The binder covers a mixed surface on a UTRA domain-containing protein from Streptomycetaceae: strands bearing aromatic, aliphatic and charged side chains, a nearby loop, and the side of a helix. The binder is an antibody Fv, with its VH and VL chains each numbered sequentially. All structures and effects on binding here come from computation, not experiment.

Target sequence: MSINVTLAKESFTCGVPTEHESKTLKIGSAVPVIRYTRRHVAEDGRIVEVAFPIVRRGDTTVVEFDIPLD

Starting Fv: VH: EVQLQESGPSLVKPSQTLSLTCSVTGDSITSGYWNWIRKFPGNKLEYMGYIDKSGGTLYNPSLKSRISITRDTSKNQYYLQLNSVTTEDTATYYCARINPGEDESYWGQGTTLTVSS VL: DVLMTQTPLSLPVSLGDQASISCRSSQSFIDSNGDPLFEWYLQKPGQSPKLLIYKGSNRASGVPDRFSGSGSGTDFTLKISRVEAEDLGVYYCFQFGISSWTFGAGTKLELK

Structure prediction before any mutation:
């Protein structure tokens, strides 16, 4: 019996980088990061999966959405 | 060992829908990330999208109006549909298991699909 | 949108040469442990692509130690210390991203 995933929730959280994140991204310690996660929600509302987190520099991050009209 | 095999037609006419099947053995498609990638003439690879272990999808934005990736967990198969094809969709299509951070990936042998009138 | 730029696009070599392939990404992505979400693949003639390097610098299972990956941020390099005939083919960089995952255009390693 399969779990029906009906919704993907995407989350972007701004934060201060760790020292390791700063060095690996090659950003200064004052440059914020964006932490992205994606969660899958079943038909009954339970979170059934959390996709791997991704971190990138936040000062150049632009998030765009295409919202269909009609 | 995980094995993937593509199947489907080798020729599709412009404006039709391309449909391919990936048959998976050696692992359940409810585990990991199950991907479609294509290689154009001239060796350019294009990542197309995935279906993950819970059935959620992510699509390349350049294809998102035309692509659909689905699965049948009882058959351990996942599928690619690409609508409204043109000759620019002529490519070798691969199914693959690619998991972020994992030290192995598994690919099908590829199937060449030609879009021609 | 992520742009992956590989240089060179063609790399003629003699067997035994050292080879170096560069990839520059327009954006940098890391995982929650701080490791680059960056990989290298090789496609030999007549074969499917195979993973060579994951997390920017880790050799995949079964990959000989003459292959090494380095780099961080947006700049990554693959080096082959002594090219063997089995190393010929097309090399691709690859990055896991938020909106999509992306391959570079490829570098063909071929005999002079």
């Amino acid at each position: 019996m399969s779990i029906n995933v009906t919704l993907a929730k995407e989350s972007f959280t701004c934060g201060v980088p760790t020292e390791h994140e700063s060095k690996t991204l090659k950003i200064g310690s004052a440059v914020p990061v964006i932490r992205y996660t994606r969660r899958h929600v079943a038909e009954d509302g339970r979170i059934v999966e959390v996709a791997f987190p991704i971190v990138r520099r936040g000062d150049t991050t632009v998030v765009e959405f295409d919202i269909p009209l009609d | 060992e995980v094995q993937l095999q593509e199947s489907g037609p080798s020729l599709v006419k412009p404006s039709q829908t391309l449909s391919l099947t990936c048959s998976v053995t050696g692992d359940s498609i409810t585990s990991g990330y199950w991907n479609w990638i294509r290689k154009f003439p001239g060796n350019k690879l294009e990542y197309m999208g995935y279906i993950d272990k819970s059935g959620g999808t992510l699509y390349n934005p350049s294809l998102k109006s035309r692509i659909s990736i689905t699965r049948d967990t009882s058959k351990n198969q996942y599928y690619l549909q690409l609508n409204s094809v043109t000759t620019e969709d002529t490519a070798t299509y691969y199914c693959a298991r690619i998991n972020p951070g994992e030290d192995e990936s598994y690919w099908g042998q590829g199937t060449t699909l030609t879009v021609s009138s | 949108d992520v742009l992956m730029t590989q240089t060179p696009l063609s790399l003629p070599v003699s067997l035994g040469d050292q080879a170096s392939i560069s990839c520059r990404s327009s954006q940098s992505f890391i995982d929650s442990n701080g490791d680059p979400l960056f990989e290298w693949y090789l496609q030999k003639p007549g074969q499917s692509p195979k993973l060579l390097i994951y997390k920017g610098s880790n050799r995949a299972s079964g990959v000989p130690d003459r292959f090494s990956g380095s780099g961080s941020g947006t700049d990554f390099t693959l080096k082959i210390s002594r090219v063997e005939a089995e190393d010929l083919g097309v090399y691709y960089c690859f990055q896991f991203g938020i909106s999509s995952w992306t391959f570079g255009a490829g570098t063909k390693l071929e005999l002079k």

In the starting model, VL lies along the target's I54, V55 and R56 and reaches the helix at T24. VH meets the target's R38 and H40, and both chains touch its F52. Each round mutates the best design so far, called the parent.

## Round 1: VH 33

What does Y to M at position 33 of VH do, given that this CDR-H1 tyrosine rests against the target's F52?

Computed binding stays about level, and the parent is kept. M33 makes no steady target contact, and VL Q27 stops packing against the target's R56. The tyrosine's aromatic contact appears dispensable.

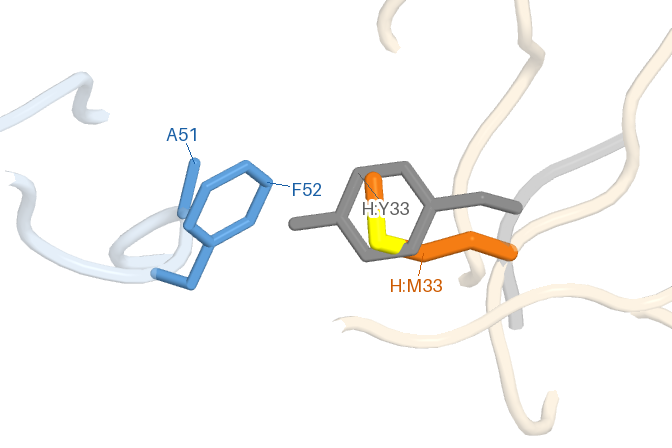
VH Y to M at position 33 near target A51 and F52, with the old side chain gray, the new one orange and target residues blue. Only one of the repeated predictions is pictured each time, with dashes for its possible hydrogen bonds; the description keeps to bonds found in a majority of the models.

## Round 2: VL 27 and 28

In CDR-L1, Q27 packs against and hydrogen-bonds to the target's R56, while S28 only grazes L25, V55 and R56. What follows from Q to E at position 27 with S to A at position 28?

The pair brings a predicted gain and is carried forward. E27 forms a salt bridge with R56, and A28 remains peripheral. Pairing opposite charges is the likely benefit, though neither mutation is tested alone.

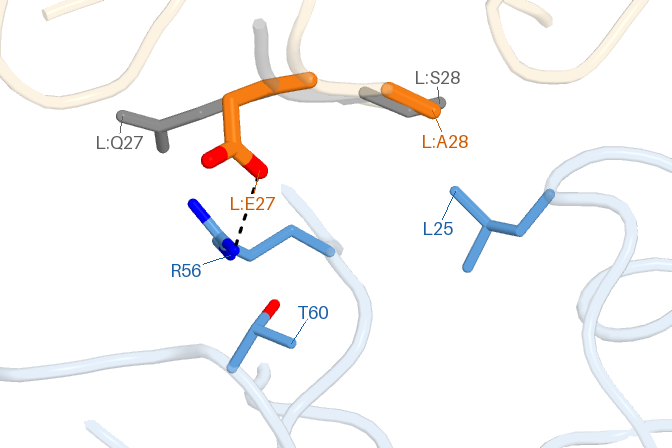
VL Q to E at position 27 and S to A at position 28, with target L25, R56 and T60.

## Round 3: VH 56

G56 in CDR-H2 has no steady contact with the target. How does G to I at position 56 fare?

Computed binding goes up sharply, and this design becomes the parent. I56 lies against the target's R38 and H40, while VH Y50 gains a hydrogen bond and VH D52 a salt bridge, both to R38. The isoleucine probably fills empty space and steadies the arginine for these polar partners.

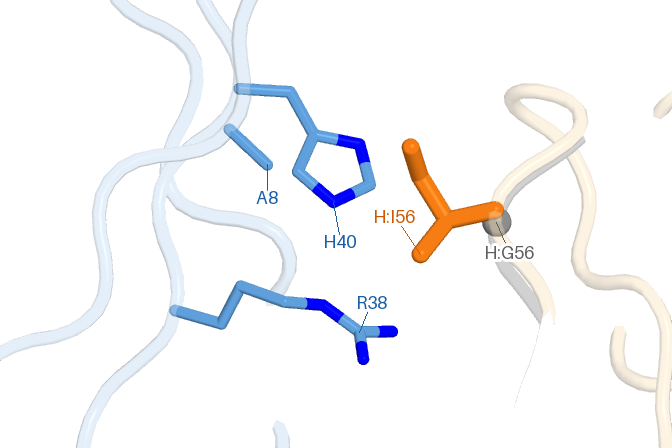
VH G to I at position 56, with target A8, R38 and H40.

## Round 4: VL 32

VL S32 sits against P53 in a target loop. Does S to N at position 32 matter?

The prediction hardly moves, so the parent stands. N32 touches the same proline, whose ring offers an amide no hydrogen-bonding partner.

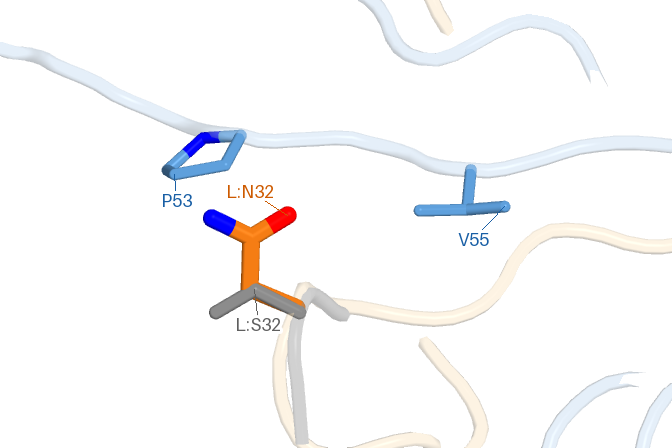
VL S to N at position 32, with target P53 and V55.

## Round 5: VL 27 and 97

VL E27 both packs against the target's R56 and pairs with its charge, and G97 in CDR-L3 brushes I54. What about E to D at position 27 with G to R at position 97?

The result is a large predicted loss, and both are dropped. The shorter D27 keeps the salt bridge but not the packing, and R97 still only skims I54. Lost packing, a less flexible loop or added positive charge near the target's arginines could each contribute.

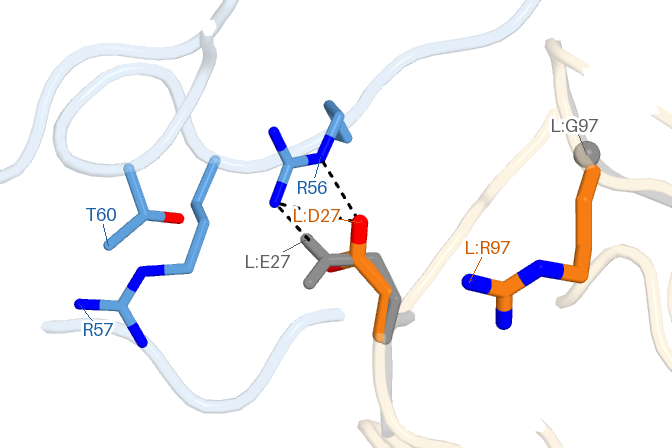
VL E to D at position 27 and G to R at position 97, with target R56, R57 and T60.

## Round 6: VL 98

I98 in CDR-L3 nestles against the target's Y36, I54 and R56. What is the effect of I to L at position 98?

The variant is expected to be a weaker binder and is set aside. L98 touches F12 and Y36 but leaves I54 and R56. In VH, S54 loses the target's V5 and I56 loses H40. Leucine is just as hydrophobic but branches farther from the backbone, so shape probably matters here.

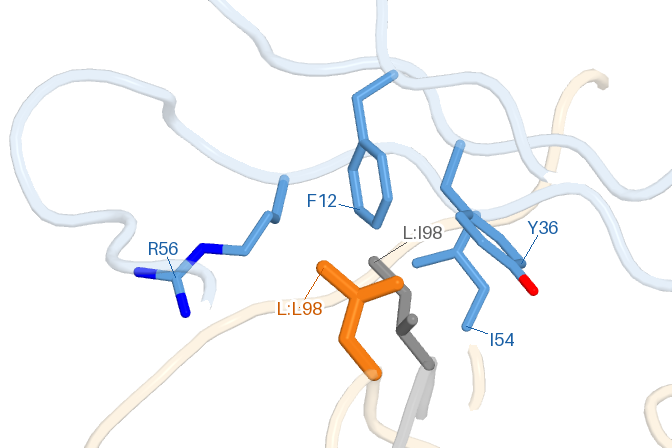
VL I to L at position 98, with target F12, Y36, I54 and R56.

## Round 7: VH 30 and VL 29

VH T30 has no regular target contact, whereas VL F29 lies on the target's I54 and R56. What comes of T to L at position 30 of VH with F to W at position 29 of VL?

Computed binding falls steeply, and the parent remains. The binder can no longer be placed reliably, so there are no new contacts to read. Tryptophan may be too bulky for the phenylalanine's site, but the leucine could also be responsible.

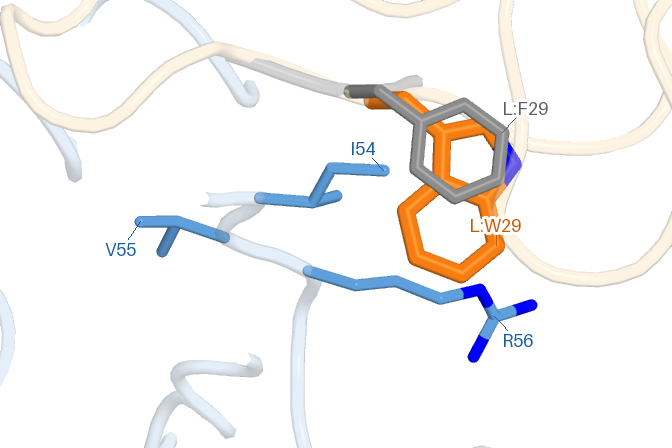
VL F to W at position 29, with target I54, V55 and R56.

## Round 8: VL 98

With VL I98 against the target's Y36, I54 and R56, how does I to T at position 98 compare?

It gives a predicted loss, and isoleucine stays. T98 still packs on Y36 and I54 and now hydrogen-bonds to R56. Threonine branches like isoleucine but is smaller and polar. Taken with leucine, this suggests the site needs both the shape and the nonpolar bulk.

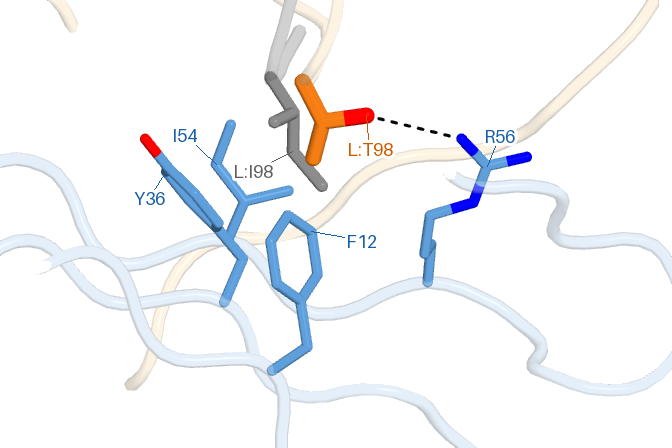
VL I to T at position 98, with target F12, Y36, I54 and R56.

## Round 9: VL 96

In this parent, F96 of CDR-L3 has no steady hold on the target. What does F to I at position 96 change?

Computed binding is essentially unchanged, and the mutation is not kept. I96 does reach the target's F52, but that contact seems to add little.

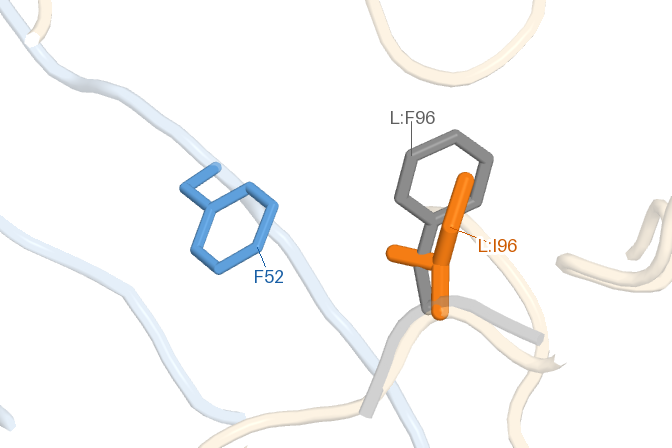
VL F to I at position 96, with target F52.

## Round 10: VL 36

P36 in CDR-L1 leans on T24 in the target's helix. What happens with P to L at position 36?

Computed binding goes up, making this the new parent. L36 also leans on T24, and VL E27 now reaches the target's R57. VL G34 loses its backbone hydrogen bond to T24, and VL S72 no longer packs there. Removing the rigid proline may let the loop resettle, but these contacts do not clearly explain the gain.

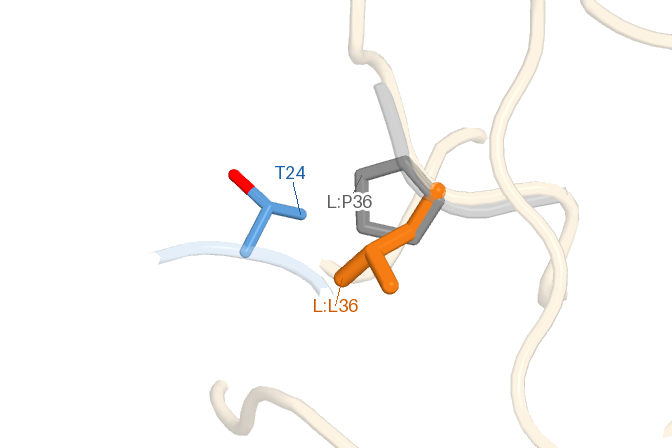
VL P to L at position 36, with target T24.

## Round 11: VH 56 and VL 29

VH I56 now covers the target's A8, R38 and H40, and VL F29 covers I54 and R56. How do I to W at position 56 of VH and F to Q at position 29 of VL fare together?

A predicted loss leaves the parent in place. W56 keeps A8 and R38 but misses H40. Q29 keeps its neighbors and adds a hydrogen bond to R56. Elsewhere, VH S54 bonds to the target's E49 and VL A28 meets L25, while VL E27 leaves R57 and VL I98 leaves R56. The new bonds apparently do not repay the disturbed packing, though either mutation could be the cause.

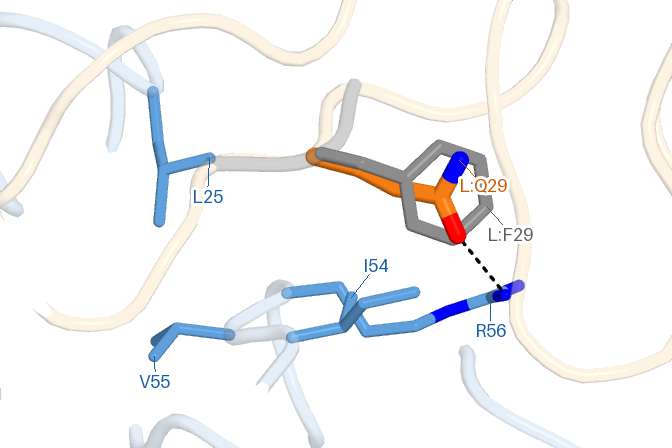
VL F to Q at position 29, with target L25, I54, V55 and R56.

## Round 12: VL 34

In the parent, the backbone of VL G34 hydrogen-bonds to the target's H20. Where does G to L at position 34 lead?

It leads to a large predicted loss and is discarded. L34 packs against H20 and E21, but the backbone bond is gone, as are the contacts of VL E27 with R57 and VL F96 with F52. The loop probably needs glycine's small size or backbone freedom beside the helix.

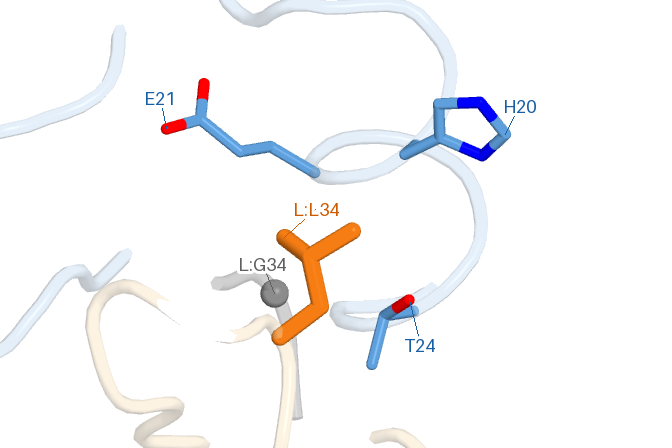
VL G to L at position 34, with target H20, E21 and T24.

## Round 13: VL 32

VL S32 still touches the target's P53. What does S to N at position 32 do now that L36 is present?

Again there is no clear predicted change, and serine stays. N32 keeps the P53 contact, so either small polar residue seems to serve.

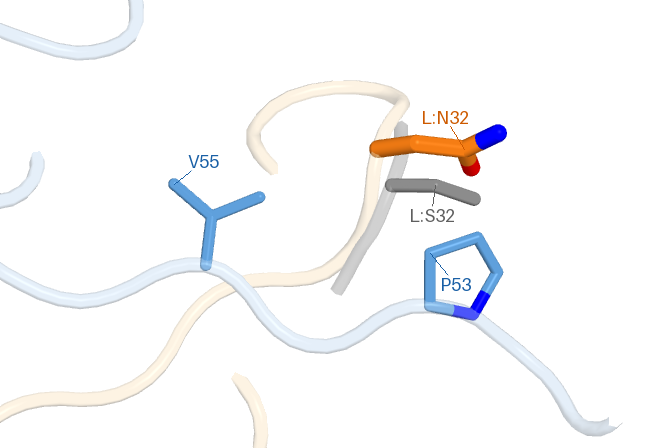
VL S to N at position 32, with target P53 and V55.

## Round 14: VH 101

G101 in CDR-H3 makes no consistent target contact. What is the effect of G to N at position 101?

Computed binding holds roughly steady, and the parent is retained. N101 finds no partner either, which likely explains the indifference. VL F96 slips off the target's F52 at no evident cost.

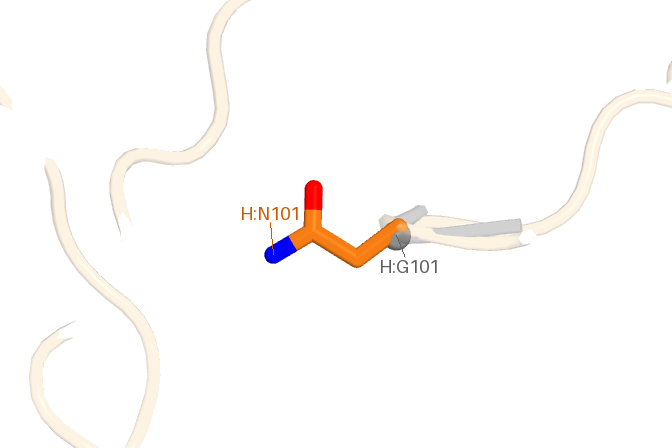
VH G to N at position 101, with no target residue close enough to be drawn.

## Round 15: VH 52 and 56

VH D52 forms a salt bridge with the target's R38, and VH I56 lies over A8, R38 and H40. What follows from D to N at position 52 with I to Q at position 56?

This design is expected to be a much weaker binder and is not adopted. N52 turns to the target's E49, and Q56 keeps R38 and H40 but loses A8. Also lost are the links from VH Y50 to R38, K53 to E49 and S54 to V5. VH Y33 engages F52 and the backbone of VH T57 bonds to R38, recalling the starting model. Removing the charge and the hydrophobic cover together probably unravels the network around R38, with each mutation's share unknown.

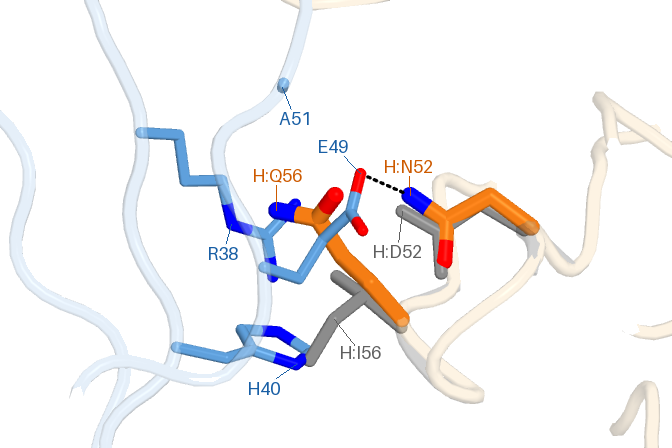
VH D to N at position 52 and I to Q at position 56, with target R38, H40, E49 and A51 and the old binder laid onto the new pose.

## Round 16: VL 98

VL I98 now contacts the target's F12 as well as Y36, I54 and R56. How does I to L at position 98 fare in this parent?

Computed binding goes down, so isoleucine is kept. L98 holds only Y36, while VL E27 loses R57 and VL F96 loses F52. The repeated loss supports a need for isoleucine's shape.

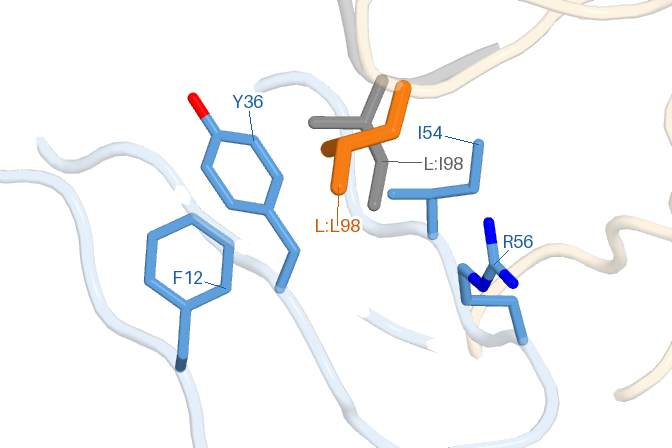
VL I to L at position 98, with target F12, Y36, I54 and R56.

## Round 17: VL 31 and 37

VL D31 lightly touches the target's P53 and V55, and VL L37 packs against I54. What about D to N at position 31 with L to N at position 37?

The predicted loss is large, and neither is carried forward. N31 stays marginal and N37 scarcely reaches I54. VH Y33 and Y50 gain contact with F52, and VL S32 gains a backbone bond with P53, but VL E27 loses R57 and VL F96 loses F52. Uncovering the nonpolar I54 is a plausible cause, although D31 may also help shape the loop.

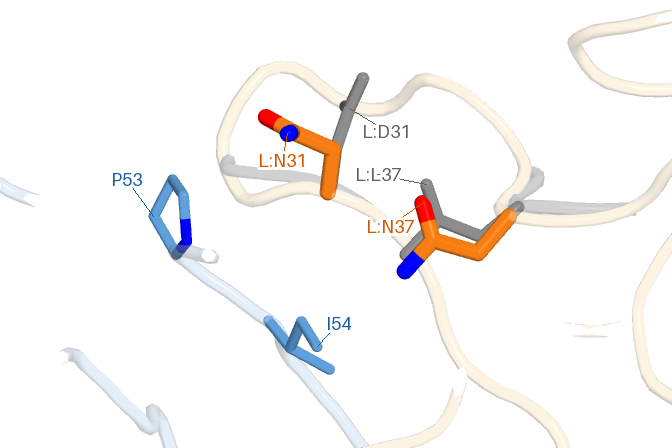
VL D to N at position 31 and L to N at position 37, with target P53 and I54.

## Round 18: VL 30

VL I30 tucks among the target's E21, T24, L25 and V55, and its backbone hydrogen-bonds to that of V55. What does I to P at position 30 do?

Computed binding drops sharply, and the parent stands. No trustworthy bound arrangement emerges. Proline lacks a backbone NH and restricts the chain, so it probably disrupts both the pairing with V55 and the side-chain fit.

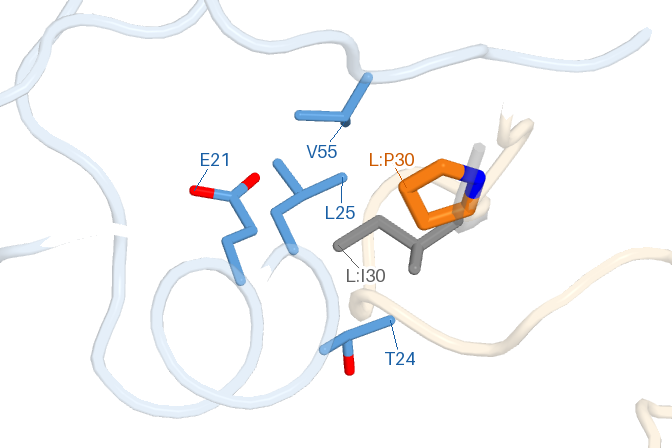
VL I to P at position 30, with target E21, T24, L25 and V55.

## What the target wants

The best design comes from round 10. It carries G to I at position 56 in VH, and in VL, Q to E at position 27, S to A at position 28 and P to L at position 36. It is expected to be a much stronger binder than the starting Fv, and its interface is modelled with confidence.

Final Fv: VH: EVQLQESGPSLVKPSQTLSLTCSVTGDSITSGYWNWIRKFPGNKLEYMGYIDKSGITLYNPSLKSRISITRDTSKNQYYLQLNSVTTEDTATYYCARINPGEDESYWGQGTTLTVSS VL: DVLMTQTPLSLPVSLGDQASISCRSSEAFIDSNGDLLFEWYLQKPGQSPKLLIYKGSNRASGVPDRFSGSGSGTDFTLKISRVEAEDLGVYYCFQFGISSWTFGAGTKLELK

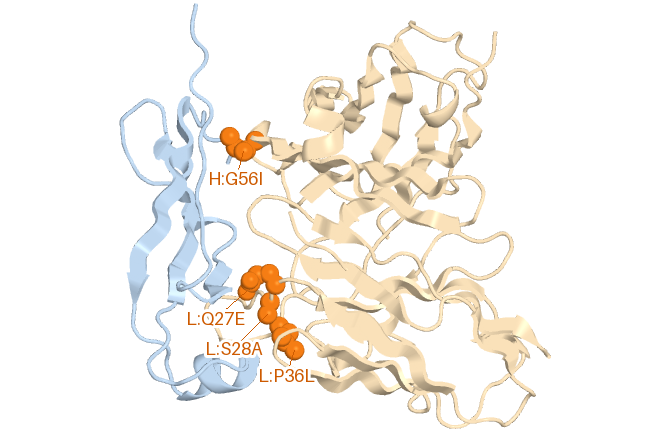
The whole final complex, with the target pale blue, the binder pale orange and side chains that differ from the start as orange spheres.

In VH, the predictions favor isoleucine over glycine at position 56, covering the target's A8, R38 and H40. Polar partners surround it in the model: VH D52 and Y50 for R38, K53 for E49, and S54 for H40.

In VL, they favor I30 between helix and strand, glycine at 34, leucine at 36 and isoleucine at 98. Evidence from paired mutations also points to glutamate at 27 for the target's R56, and to hydrophobic F29 and L37 over its I54. VL 32 and 96 and VH 33 and 101 tolerate the substitutions tried.

The predictions argue against proline at VL 30, bulk at VL 34, and leucine or threonine at VL 98. They also discourage trading hydrophobic packing for polar side chains, even when a new hydrogen bond appears.